# Designing a minibinder against a Syntrophomonadaceae transcriptional repressor

This site on a transcriptional repressor from Syntrophomonadaceae poses a mixed chemical problem. Lysines and arginines make it positively charged, serines and threonines offer hydroxyl groups, and leucine and tyrosine provide surface to bury. A binder must accommodate all three kinds of chemistry on one small face.

Target sequence: MGANHLDARNWDQAIRKLGKKATPQRKAILTALSQQDKPATVDEIFIEVREHQKTSLSTVYRNLELLFSQGLINKQGFPGEKARYSLKRDTHEHTLVCIDCRKIVAITGCPLESYAVEIGLRENFVVLDHRMEMYGYCQKCSQIRGRVSD

Starting binder, 69 residues: MTYEEFMKEVEEKGAEAFVEAAKRYLKDPNYFSPEMREVIKQMARKVLEQGNYDDDWLEYVRLLKEVLQ

Initially, binder V10, A15 and F18 gather around target Y61, while binder W57 and Y60 lie against target R62. All structures, and all judgments of stronger, weaker or unchanged binding, are computed rather than measured. Each design is compared with the reference, the best design up to that point.

## 1. Y3R + K46R + D54E

Y3R + K46R + D54E gives a large predicted loss. In the reference, binder Y3 and K46 only graze the target, while loop residue D54 forms a salt bridge with target R26. The variant has no reliable pose. A longer acid or added positive charge could be responsible, but the changes cannot be separated.

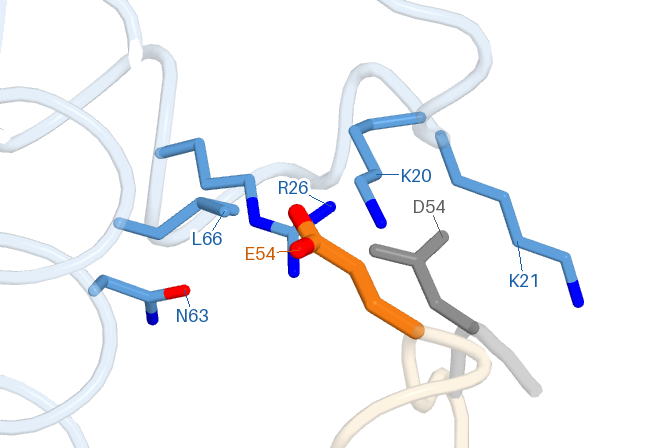
D54E overlaid on the reference pose near target K21 and R26, with the old side chain gray, the new one orange and target residues blue. The close-ups each come from a single predicted structure, whose polar contacts are dashed; the text follows the consensus of the predictions, so the two can differ.

## 2. F18Y

F18Y is predicted to weaken binding greatly. The phenylalanine, in binder helix 2, nestles against target L57, S58 and Y61. One added hydroxyl leaves no dependable pose, suggesting a snug spot with little room for a polar group.

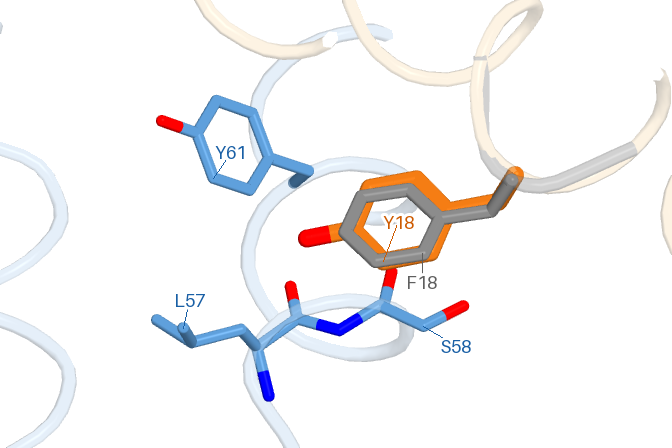
F18Y overlaid on the reference pose beside target L57, S58 and Y61.

## 3. A15R + F18L + D54T

With A15R + F18L + D54T, predicted affinity decreases sharply. Binder A15 ordinarily touches target Y61 and R62, and its backbone hydrogen-bonds to target E65. This design puts a long cation there, removes the neighboring aromatic ring and neutralizes the partner of target R26. Any of these might explain why no convincing complex emerges.

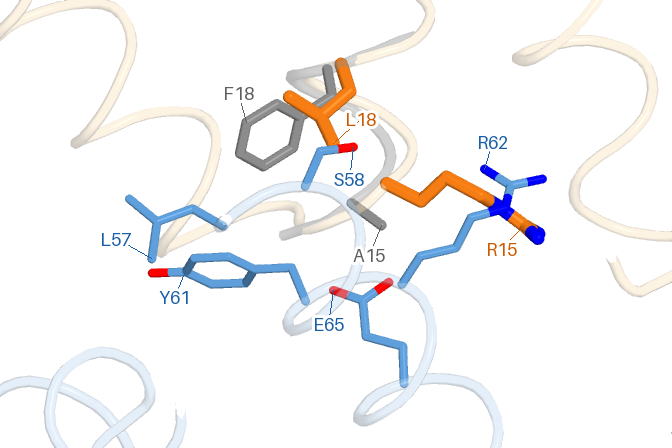
A15R and F18L overlaid on the reference pose near target L57, Y61, R62 and E65.

## 4. Y53F

Y53F leaves predicted binding essentially unchanged. Neither ring makes a lasting target contact from this binder loop, so the hydroxyl appears dispensable. The starting design remains the reference.

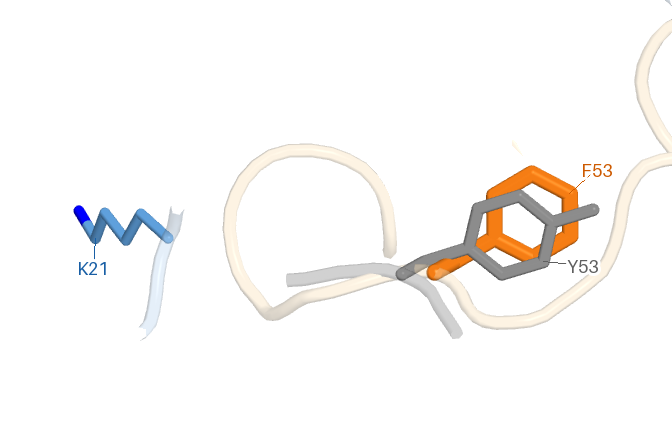
Y53F with target K21.

## 5. G14Y + A15H + Y60D

G14Y + A15H + Y60D makes a far poorer predicted binder, with no trustworthy pose. Rings replace two tiny binder residues near target E65, and aspartate replaces the tyrosine resting on target R62. Crowding and lost packing are both plausible causes.

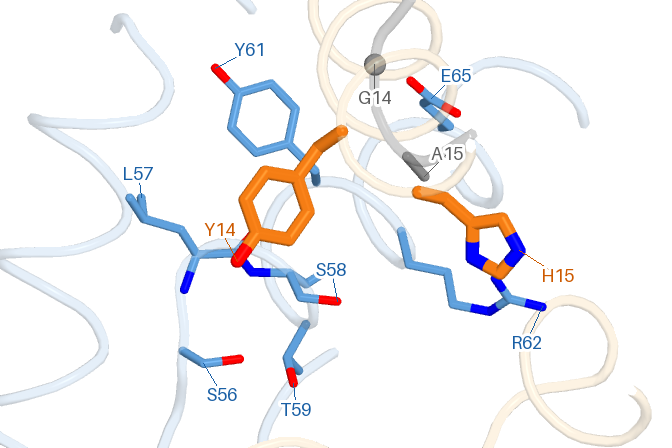
G14Y and A15H overlaid on the reference pose near target Y61, R62 and E65.

## 6. K46E

K46E brings a predicted gain. The lysine in binder helix 3 only brushes target S56, and the glutamate brushes T55 and S56. Binder M7 also picks up packing against target L57. With so little direct contact at position 46, a likely explanation is electrostatic: an acid suits a basic surface better than lysine does. This design becomes the reference.

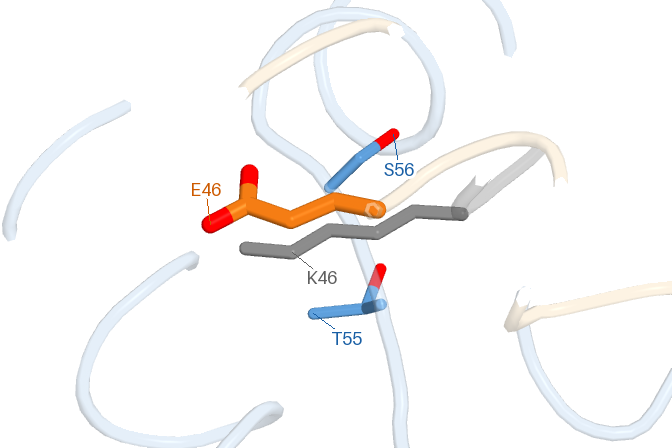
K46E beside target T55 and S56.

## 7. E11D

The predicted effect of E11D is negative. From binder helix 1, glutamate lies against target K82 and hydrogen-bonds to the backbone of target A83. Aspartate keeps the charge and the packing but loses that bond, probably through shorter reach. Some contacts form elsewhere, while binder D56 loses its salt bridge with target R62.

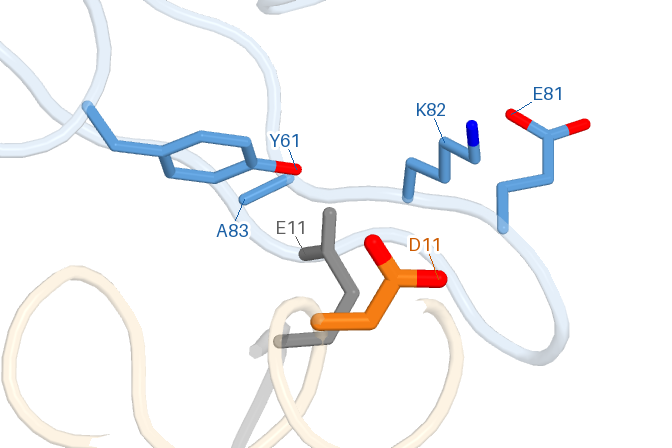
E11D near target E81, K82 and A83.

## 8. Q50W

Predicted affinity decreases with Q50W. Glutamine in binder helix 3 both packs against and hydrogen-bonds to target T59, whereas tryptophan makes these interactions with target Q25. Binder D56 also trades target R62 for K20. The bulky ring seems to shift the interface into a less favorable arrangement.

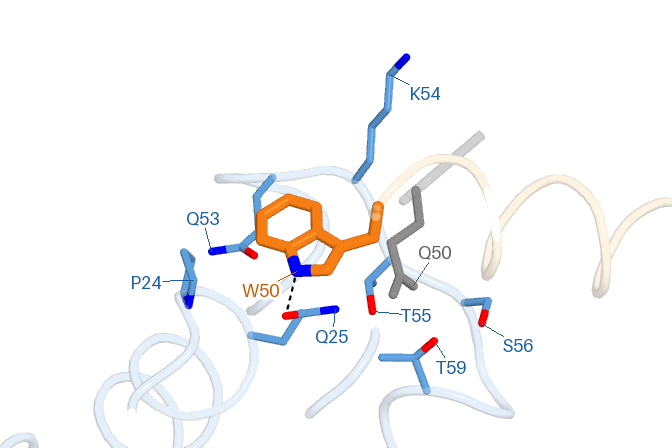
Q50W near target Q25 and T59.

## 9. F18R + Y53R + W57Y

F18R + Y53R + W57Y produces a severe predicted loss, and the binder cannot be placed reliably. Charge enters the spot beside target L57 and Y61, another arginine appears near target K21, and a smaller ring replaces the tryptophan covering target S58, T59 and R62. Position 18 is a natural suspect given F18Y, though it is not isolated here.

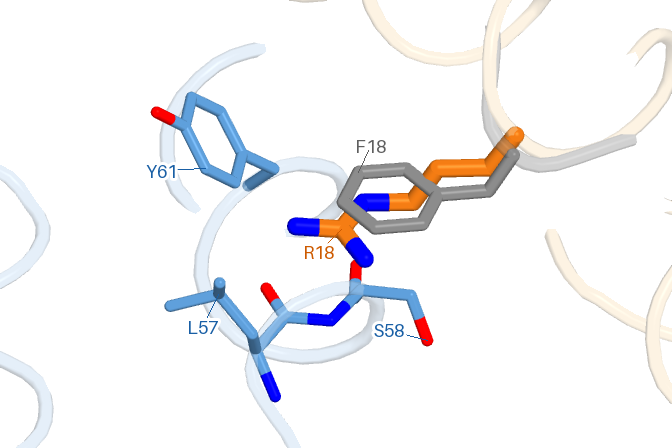
F18R overlaid on the reference pose beside target L57, S58 and Y61.

## 10. Y3F + V10L + G14A

Y3F + V10L + G14A is predicted to weaken binding markedly. In the reference, binder V10 rests on target Y61, while Y3 and G14 skim target L57 and E65, respectively. These conservative changes leave no credible pose. Leucine may crowd Y61, or the loop may need glycine's backbone freedom.

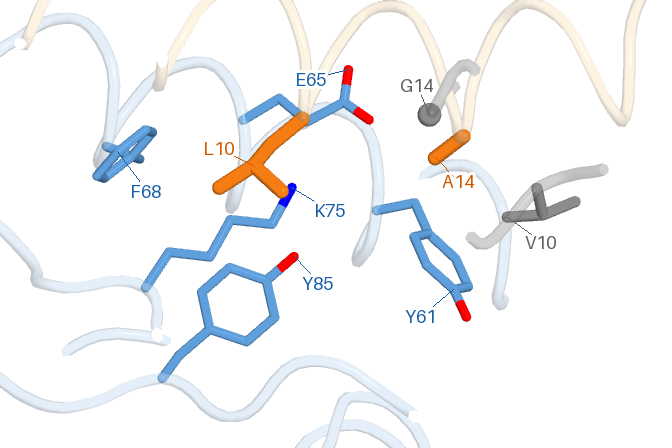
V10L and G14A overlaid on the reference pose near target Y61 and E65.

## 11. F18W + Y53R + Y60F

For F18W + Y53R + Y60F, the predicted effect is strongly negative. Binder Y53 and Y60 have only glancing contacts in the reference, with target K21 and S58, whereas F18 is closely packed. No secure pose is found, which fits tryptophan being too large there, although the other changes may contribute.

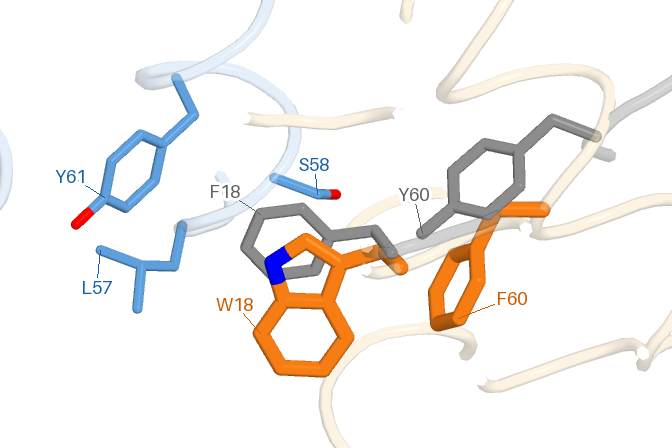
F18W and Y60F overlaid on the reference pose near target L57, S58 and Y61.

## 12. E49R

E49R makes little difference to predicted affinity. Glutamate in binder helix 3 forms a salt bridge with target K54, which arginine merely grazes. The pair may be worth little because water competes for both charges. The reference keeps E49.

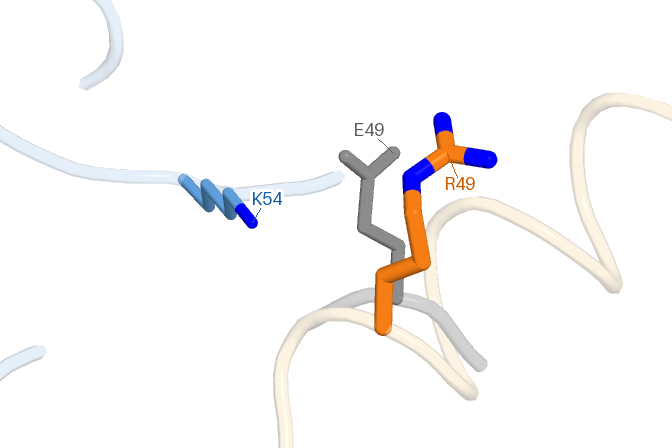
E49R beside target K54.

## 13. E11S + A15P + Q50H

E11S + A15P + Q50H yields a poorer predicted binder. Serine bonds to the backbone of target E81 and A83 but gives up packing on K82. Proline, which lacks a backbone NH, touches target Y61 and E65 but loses the hydrogen bond to E65 and the contact with R62. Histidine preserves the bond to target T59. New packing elsewhere apparently does not compensate, and no single change can be blamed.

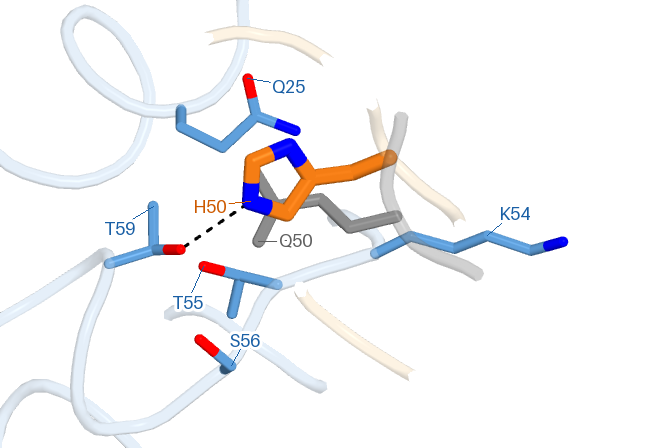
Q50H near target T55 and T59.

## 14. W57E

Predicted affinity increases with W57E. Tryptophan in binder helix 4 covers target S58, T59 and R62. Glutamate still packs against R62, now forms a salt bridge with it, and hydrogen-bonds to T59. Matching these polar groups seems more valuable than covering them with a ring. W57E joins K46E in the reference.

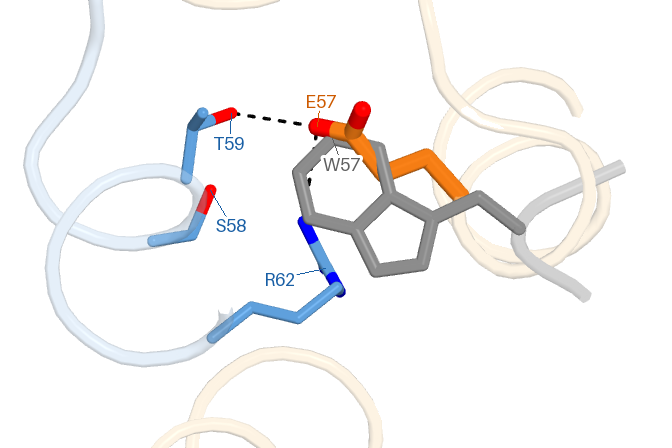
W57E beside target S58, T59 and R62.

## 15. V10W + A15L + F18L

V10W + A15L + F18L leads to a large predicted loss, with no well-defined complex. All three binder positions lie around target Y61 and R62; two grow and one shrinks. They stay hydrophobic, so shape is the likelier problem.

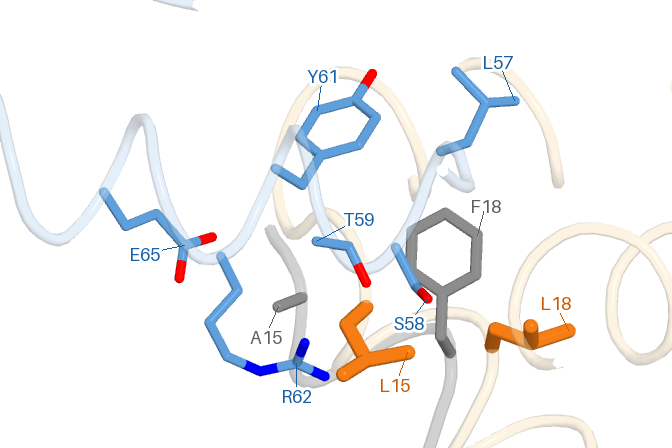
A15L and F18L overlaid on the reference pose near target L57, Y61 and R62.

## 16. V19L + M43D + N52D

V19L + M43D + N52D is predicted to strengthen binding. None of the original residues holds a steady target contact, and L19 does not either. In binder helix 3, D43 now hydrogen-bonds to target S56 and S58, while loop residue D52 packs against target P24. Binder Q50 loses its bonds to target S56, and binder D56 its salt bridge with target R62. The new contacts and added negative charge plausibly outweigh these losses, but credit belongs to the set. All three changes are kept.

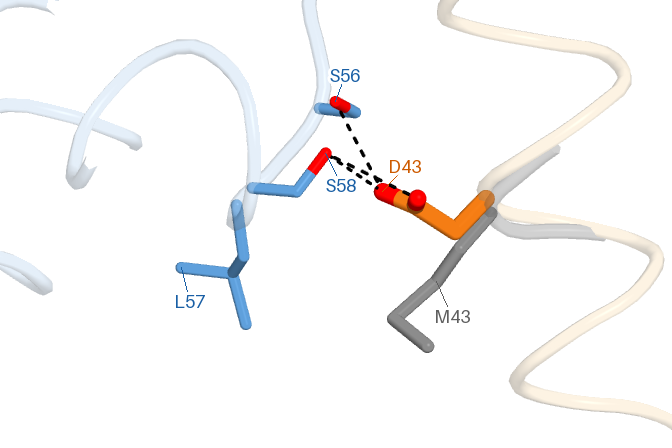
M43D beside target S56, L57 and S58, with the earlier binder overlaid on the new pose.

## What this target wants

Design 16 is the best overall and a far better predicted binder than the start, with a confidently modelled interface. It carries V19L + M43D + K46E + N52D + W57E.

Final sequence: MTYEEFMKEVEEKGAEAFLEAAKRYLKDPNYFSPEMREVIKQDAREVLEQGDYDDDELEYVRLLKEVLQ

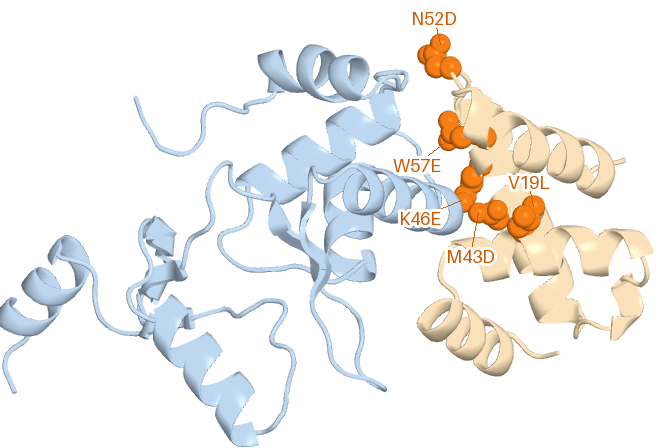
The final complex, with the target pale blue, the binder pale orange and side chains that differ from the start as orange spheres.

Around target Y61, the predictions favor a close nonpolar fit: binder valine at 10, alanine at 15 and phenylalanine at 18. Every design that alters F18 fares much worse, though only F18Y tests it alone. Glycine at 14 is also best retained, on evidence from combined changes.

Across the polar, basic surface, the predictions favor well-placed acids. In the final model, binder D54, D56 and E57 pair with target R26, E57 also pairs with target R62, and binder D43 and E46 meet target S56. Glutamine at 50 suits target T59, and tyrosine at 60 packs against target S58 and R62. Not every charge pair matters, as E49R shows.

The changes to avoid, by these predictions, are reshaping the cluster around target Y61, shortening binder E11 and putting tryptophan at binder position 50.